Side-chain review of a minibinder against a cupin domain protein

The site on this target, a cupin domain-containing protein from Pseudomonadota, poses a mixed chemical problem. An exposed strand edge offers backbone hydrogen bonds, the neighbouring helices present a hydrophobic surface, and glutamates and arginines lie around the rim. The 66-residue binder meets all this with an N-terminal loop, a few strands and a helix.

Target sequence: MLVYECPAGFGPVRHLHRDDDEILLMERGTIAVWTPLECRTAGPGDVVMLPKGVPHAWRSYGDERVRFQVIVTPGEFEPFFERIVERNLTLADQAELVTVASEAGMDIIGPALNDEEVAAIRAGGRV

Starting binder: QLEAAALVLGASPSQLDPDKEYRLIEGEADIDGRRRRYYALVPVELIDRLDFEEYREQGAPVIIFD

Predicted starting complex, target first:
Amino acid sequence: MLVYECPAGFGPVRHLHRDDDEILLMERGTIAVWTPLECRTAGPGDVVMLPKGVPHAWRSYGDERVRFQVIVTPGEFEPFFERIVERNLTLADQAELVTVASEAGMDIIGPALNDEEVAAIRAGGRV
Amino acid sequence: QLEAAALVLGASPSQLDPDKEYRLIEGEADIDGRRRRYYALVPVELIDRLDFEEYREQGAPVIIFD
């Protein structure tokens, strides 16, 4: 289990985990959440279920620093970060970062949510 | 493509200084009353003098492991 904290405007690229379910336990702040079939928002006390094989992304918004716990099961998420550090990768090493993601069971399927997409999701729409 | 920062810690390009180089670093600190491991995306010129609690409190994205 890990904890993620960030300011507004942060969120991953659209991706999926091939072998692991992901559960977000919202503690503070708000995020917009995208999947192909459903978009929603999540705030303190909410639980977000992201089943393996289902593409997703999220992006923080609002005025509060976001904090949530992440449960990944049955695997672990730390090996992704460990490999980036071990290989001394920087943000310029995009192809190698994608390779490390794939080794950790993550498939990249599209770009991160942008501010216009977050606004649409906050208004009850889909993107 | 493309937002390698978004791949690593969910940072958008607008959140990063385009003139700086960033690295993902691993460390340990007392966080929420316990000794915990963390990862943070840090400008390379700050690494040698990083105060994790101060960096976290300034709004940086962080990942914390038990």

All structures and binding outcomes here are computed, and none has been measured. Each candidate carries one or two replacements in the binder and is compared with the template, meaning the best design so far.

Candidate 1. L24Y and I64W are made together. Binder Leu24 rests against target Phe81, Ile84 and Val85, while binder Ile64 pairs its backbone with target Val3. The predicted effect is a looser hold, so the starting design remains the template. Tyr24 loses touch with Val85, while Trp64 keeps the pairing and spreads over target Val3, Glu5 and Arg67. The tyrosine may fit the helix less well, but neither replacement can be blamed alone.

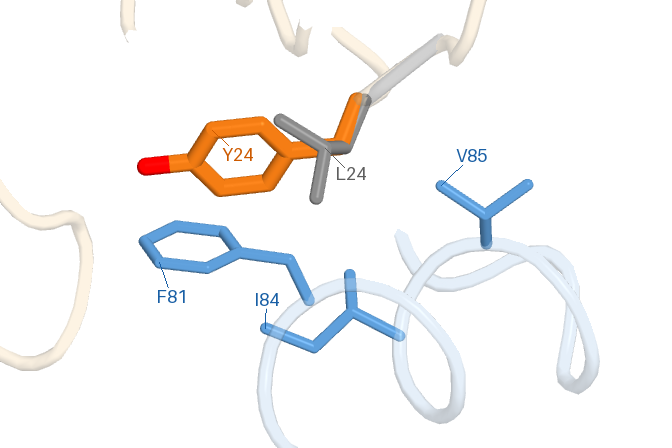
L24Y beside target Phe81, Ile84 and Val85, with the old side chain gray, the new one orange and the target's residues blue. These views use one predicted model apiece and draw its polar contacts as dashes; the text counts only contacts that most of the models share.

Candidate 2. L7I alters a binder loop residue nestled among target Phe80, Leu97, Val98, Ala101 and Ile108. Under this replacement, predicted affinity holds steady, and the template is unchanged. Ile7 leaves that hydrophobic cluster for target Val13. The contacts do not explain why the move costs so little, though the loop may have several comparable placements.

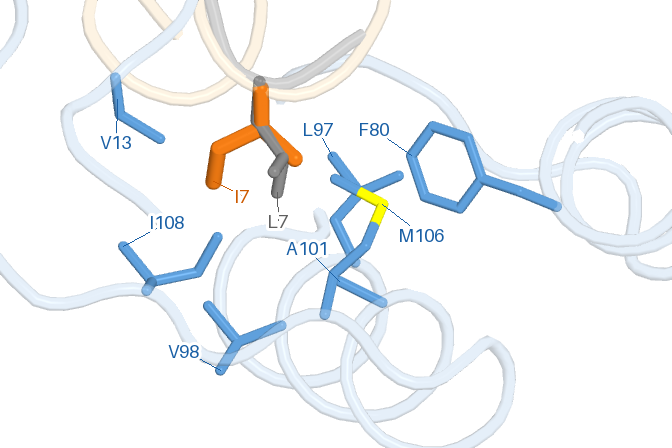
L7I with target Val13, Phe80, Leu97, Val98, Ala101 and Ile108.

Candidate 3. E3F and L9I both fall in the binder's N-terminal loop, where Glu3 only grazes target Val13 and Ala112, and the backbone of Leu9 hydrogen-bonds to target Tyr4. With these swapped in, the design is expected to bind much like the template, and neither is kept. Phe3 leans on Val13, and Ile9 retains the backbone bond. Binder Leu7 meanwhile slips off target Val98, so small gains and losses may cancel.

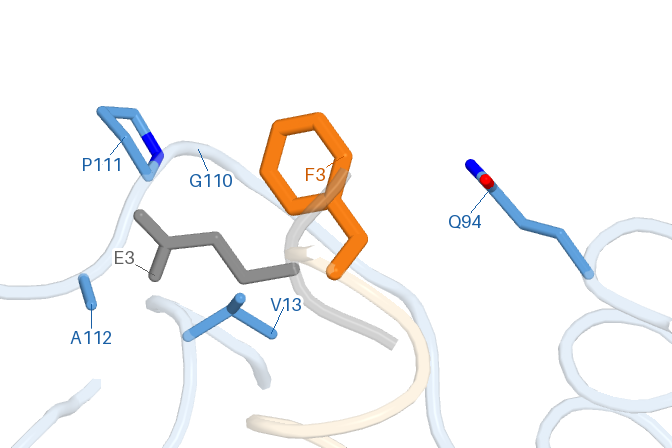
E3F with target Val13, Gln94, Gly110, Pro111 and Ala112.

Candidate 4. F65Y adds a hydroxyl to a ring in the binder's third strand that lies against target Leu2, Glu78 and Phe81. The modelled hold becomes tighter, and this candidate becomes the template. Tyr65 stays against Leu2 and Glu78, gives up Phe81, and hydrogen-bonds to the backbone of Glu78. That bond, which phenylalanine's ring cannot supply, is the likely benefit, although the binder's N-terminal loop also shifts.

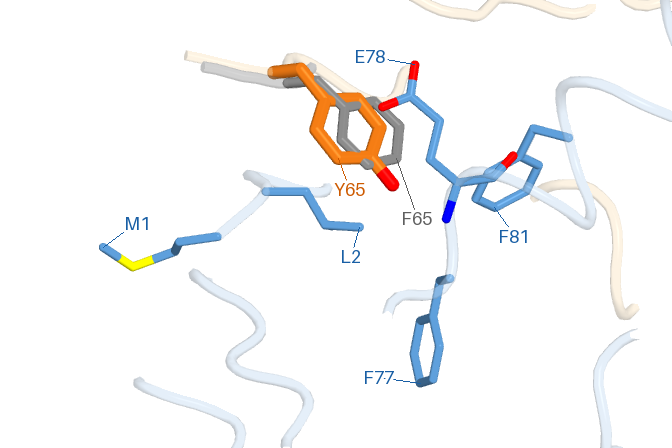
F65Y with target Leu2, Phe77, Glu78 and Phe81.

Candidate 5. P61I replaces the proline just before the binder's third strand, which touches target Cys6 and Phe10. Computed affinity holds steady, and the proline stays. Ile61 keeps both partners and also reaches target Tyr4. The extra hydrophobic contact may be offset by the loss of proline's backbone restraint.

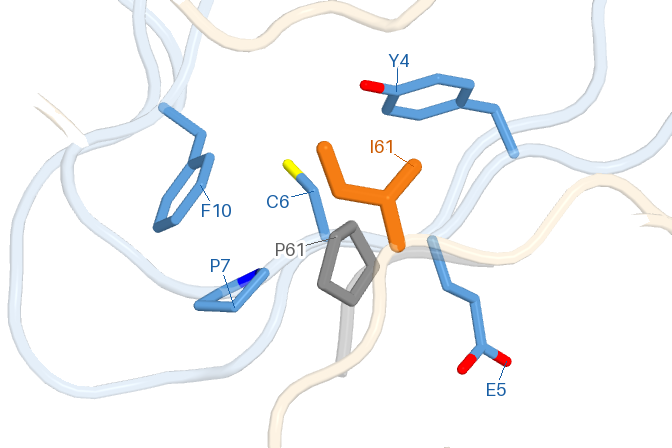
P61I with target Tyr4, Cys6, Pro7 and Phe10.

Candidate 6. I63P and Y65P both lie in the binder's third strand. Ile63 sits against target Leu2, Tyr4 and Phe81, and Tyr65 against target Leu2 and Glu78. Swap in the pair and the design is predicted to be a far weaker binder, so both are discarded. No reliable bound arrangement emerges. Proline lacks a backbone NH and suits strands poorly, so the pair probably distorts the strand that joins the target's edge while also removing hydrophobic bulk. Their separate effects are unknown.

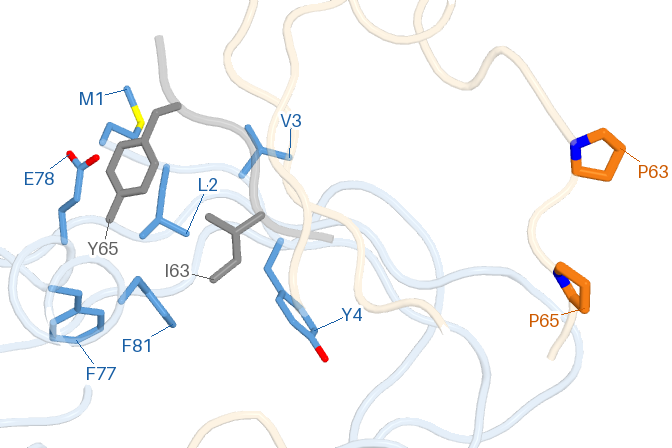
I63P and Y65P, laid onto the earlier design's pose, with target Leu2, Val3, Tyr4, Glu78 and Phe81.

Candidate 7. I63F puts an aromatic ring where binder Ile63 meets target Leu2, Tyr4 and Phe81. The expected effect is a looser hold, and the template stands. Phe63 touches the same residues, but binder Ala60 loses its backbone bond to target Arg65, and binder Leu7 leaves target Phe80. The ring may be too bulky for this spot, nudging the binder without finding new partners of its own.

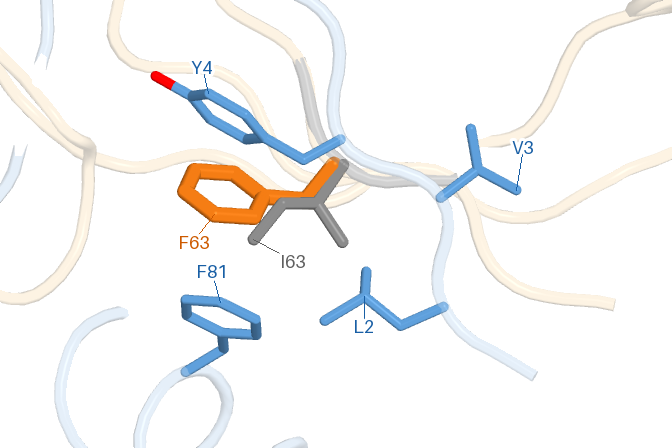
I63F with target Leu2, Val3, Tyr4 and Phe81.

Candidate 8. L2Y changes a residue near the binder's N-terminus that rests on target Ile108 and Gly110. Predicted affinity goes up, and this design, now carrying L2Y and F65Y, becomes the template. Tyr2 is modelled in a different place, against target Leu91. Its broad ring may cover hydrophobic surface better than leucine does, but a chain end moves easily, so the exact partner is uncertain.

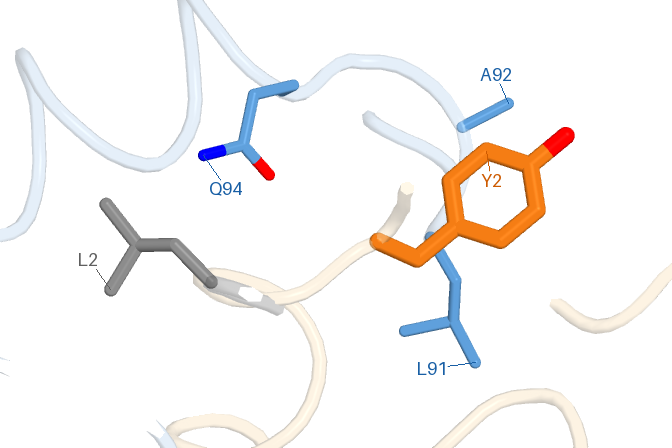
L2Y, with the old binder laid onto the new pose, beside target Leu91, Ala92 and Gln94.

Candidate 9. P61H brings a polar ring to binder position 61, where proline now contacts target Cys6, Pro7 and Phe10. With histidine swapped in, the design is computed to be a weaker binder, and it is set aside. His61 keeps those neighbours and adds a hydrogen bond to target Tyr4. The bond may not repay the cost of taking a polar group out of water in a largely nonpolar spot.

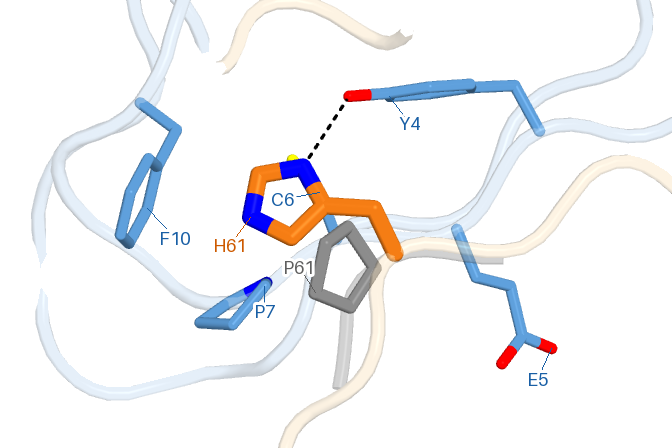
P61H with target Tyr4, Cys6, Pro7 and Phe10.

Candidate 10. V62L lengthens a residue in the binder's third strand that pairs its backbone with target Glu5 and also lies against that residue. The modelled hold loosens, so valine stays. Leu62 preserves the pairing but loses the side-chain contact, and binder Pro61 comes away from target Cys6. Valine branches close to the backbone, which favors a strand and probably seats this segment better.

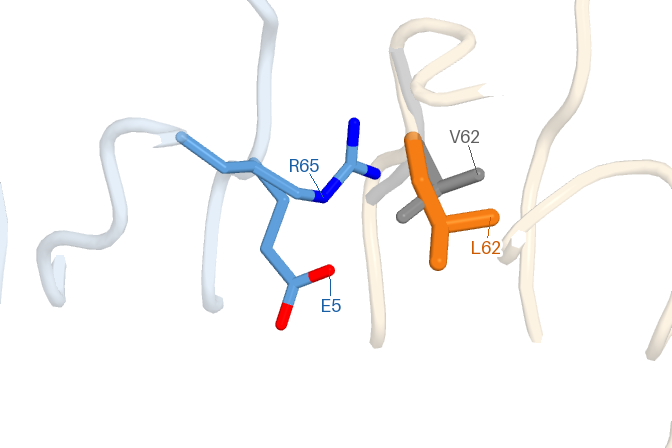
V62L with target Glu5 and Arg65.

Candidate 11. A6P and D32E alter separate binder loops. Ala6 touches target Pro12, and Asp32 forms a salt bridge with target Arg67. Under the pair, predicted affinity rises, and both are carried into a new template. Pro6 contacts target Val13 as well as Pro12, while Glu32 keeps the salt bridge but comes near the like charge of target Glu5. Proline may stiffen the loop and cover more surface, though the gain cannot be assigned to either replacement alone.

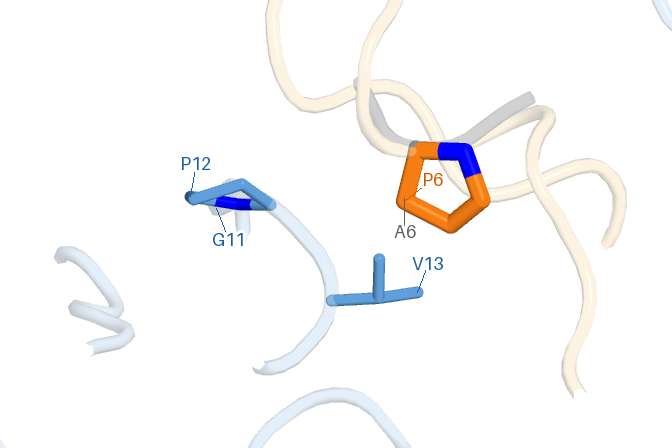
A6P with target Gly11, Pro12 and Val13.

Candidate 12. R37M removes the charge from a residue in the binder's second strand that forms a salt bridge with target Glu78. With methionine swapped in, the design is expected to bind about as well as the template, which is retained. Met37 finds no lasting partner, and binder Tyr39 and Tyr65 also lose their hydrogen bonds to Glu78. These polar links may be worth little net energy because water competes for them, which casts some doubt on the explanation offered for F65Y.

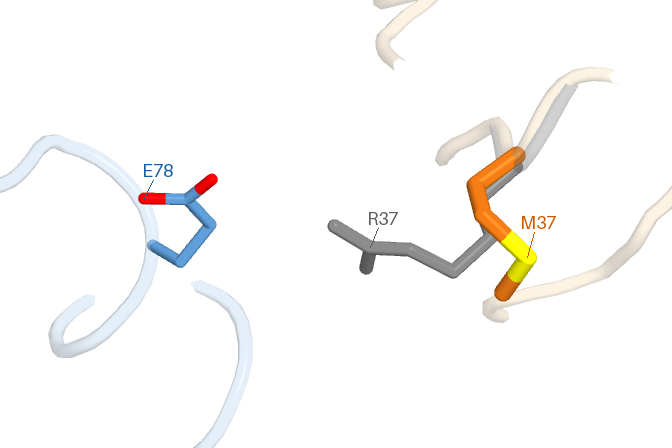
R37M beside target Glu78.

Candidate 13. Y2L and P6A restore two starting residues while leaving binder Glu32 in place. In the current template, binder Tyr2 lies along target Ile108, Ile109, Gly110 and Pro111, with its backbone bonded to target Gln94, and binder Pro6 covers target Pro12 and Val13. The predicted hold is looser, so tyrosine and proline stay. Leu2 lacks the Gln94 bond and the Ile109 contact, and Ala6 no longer reaches Val13. This supports the value of Tyr2 and Pro6 together, without separating their shares.

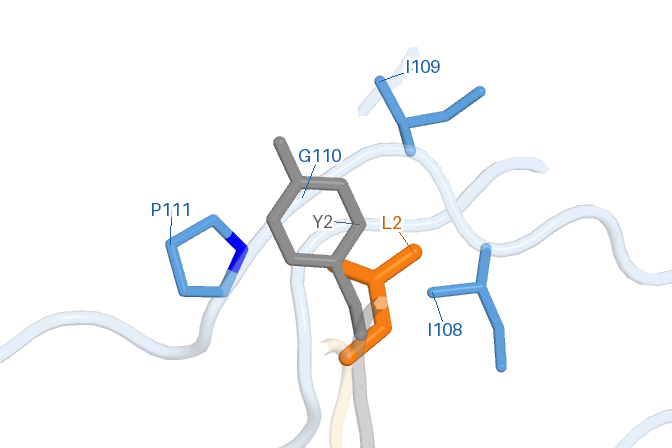
Y2L with target Ile108, Ile109, Gly110 and Pro111.

Candidate 14. I64K introduces a positive charge into the binder's third strand, where Ile64 pairs its backbone with target Val3. Computed affinity drops sharply, and the template is unchanged. The complex can no longer be modelled with confidence. Since the original contact runs through the backbone, it does not explain the loss. Isoleucine may be needed to hold the strand in shape or support the binder's own fold.

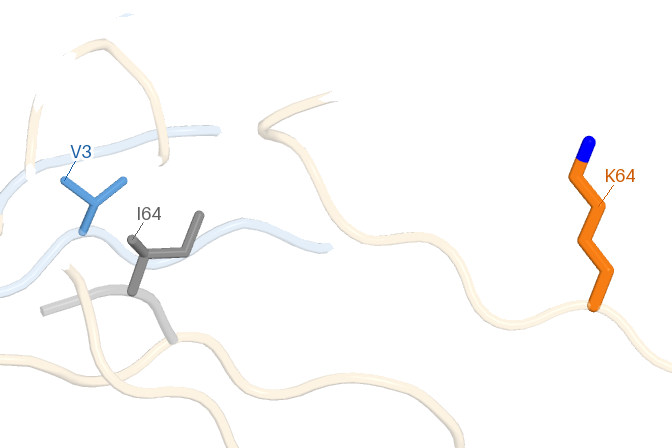
I64K, laid onto the earlier design's pose, beside target Val3.

Candidate 15. G59Y adds a large side chain to a binder loop glycine whose backbone hydrogen-bonds to target Arg65. Swap it in and the design is predicted to be a much weaker binder, so glycine stays. Tyr59 makes no stable contact with the target, and the distant N-terminal loop rearranges, with binder Pro6 leaving target Pro12 and Val13. Glycine probably permits a backbone turn that tyrosine cannot comfortably adopt.

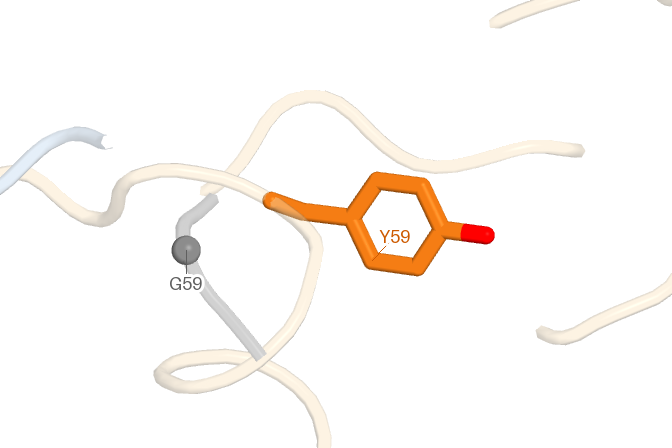
G59Y, with the old binder laid onto the new pose and no target residue near enough to be drawn.

Candidate 16. P61L places a flexible hydrophobic side chain where binder Pro61 meets target Cys6, Pro7 and Phe10. The expected effect is a looser hold, and the template stands. Leu61 trades Pro7 for target Tyr4, while binder Tyr2 loses its links to target Gln94, Ile109 and Gly110. Isoleucine, histidine and leucine all reach Tyr4 without a predicted gain, suggesting that proline's shape matters more than added reach. Isoleucine, tested in an earlier template, may be tolerated because its branching also restrains the backbone.

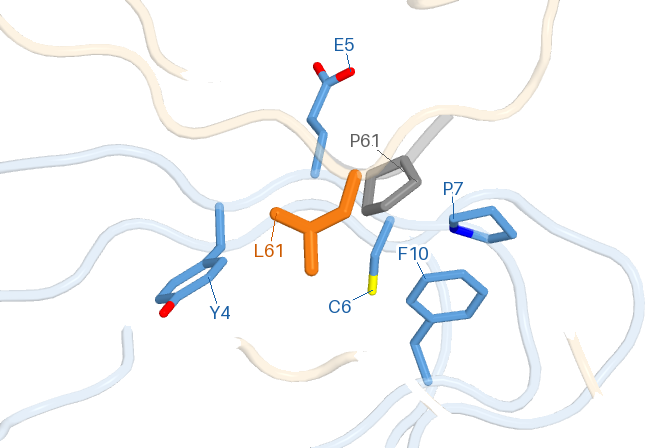
P61L with target Tyr4, Cys6, Pro7 and Phe10.

Candidate 17. L24M replaces the leucine in the binder's first strand that sits against target Phe81, Ile84 and Val85. Predicted affinity falls steeply, and the replacement is dropped. Met24 touches the same residues, and binder Tyr2 loses its bond to target Gln94, which hardly accounts for so large a change. Leucine's compact, branched shape may fit this patch better than a flexible chain, a reading consistent with the tyrosine in candidate 1.

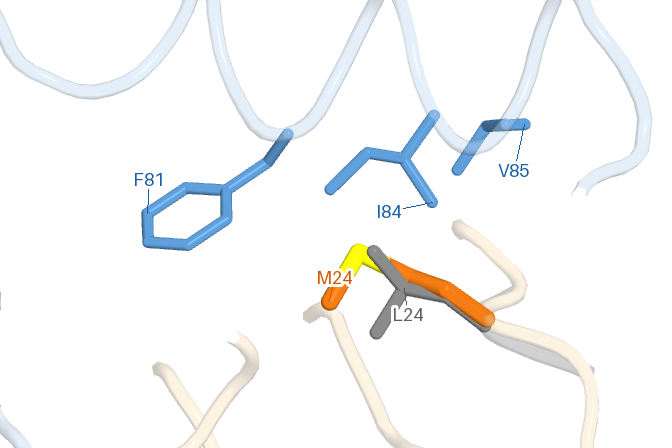
L24M with target Phe81, Ile84 and Val85.

The best design overall is candidate 11, which carries L2Y, A6P, D32E and F65Y. It is predicted to bind far better than the starting design, and its interface is modelled with confidence.

Final binder: QYEAAPLVLGASPSQLDPDKEYRLIEGEADIEGRRRRYYALVPVELIDRLDFEEYREQGAPVIIYD

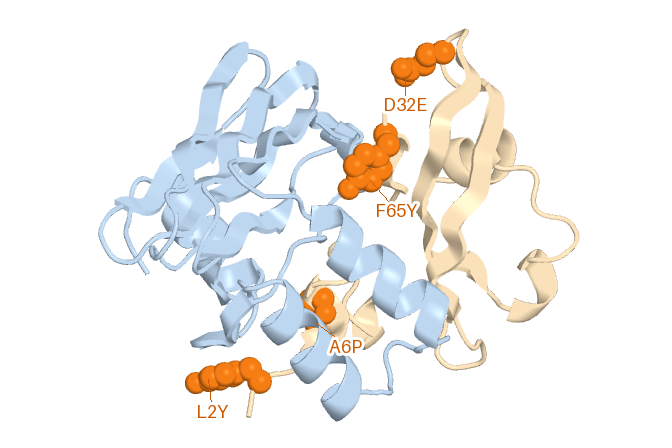
The whole final complex, with the target pale blue, the binder pale orange and the side chains that differ from the start as orange spheres.

For this target, the predictions favor an intact binder strand paired with target Val3 and Glu5. That strand does best with branched Val62, Ile63 and Ile64, followed by Tyr65 against target Leu2 and Glu78. Leading into it, they favor Gly59 by target Arg65 and Pro61 over target Cys6, Pro7 and Phe10. On the helical face, binder Leu24 is the preferred partner for target Phe81, Ile84 and Val85. The binder's N-terminal loop benefits from an aromatic Tyr2, whose placement varies between models, and possibly from Pro6 over target Pro12 and Val13.

Binder position 7 accepts leucine or isoleucine, and the salt bridge from binder Arg37 appears dispensable. Both acids tried at binder position 32 pair with target Arg67. The predictions argue against prolines within the pairing strand, lysine at 64, longer or bulkier side chains at 59, 62 and 63, histidine or leucine at 61, and methionine at 24. In the strand and helix contacts, they favor a close fit and a well-supported backbone over simply touching more of the target.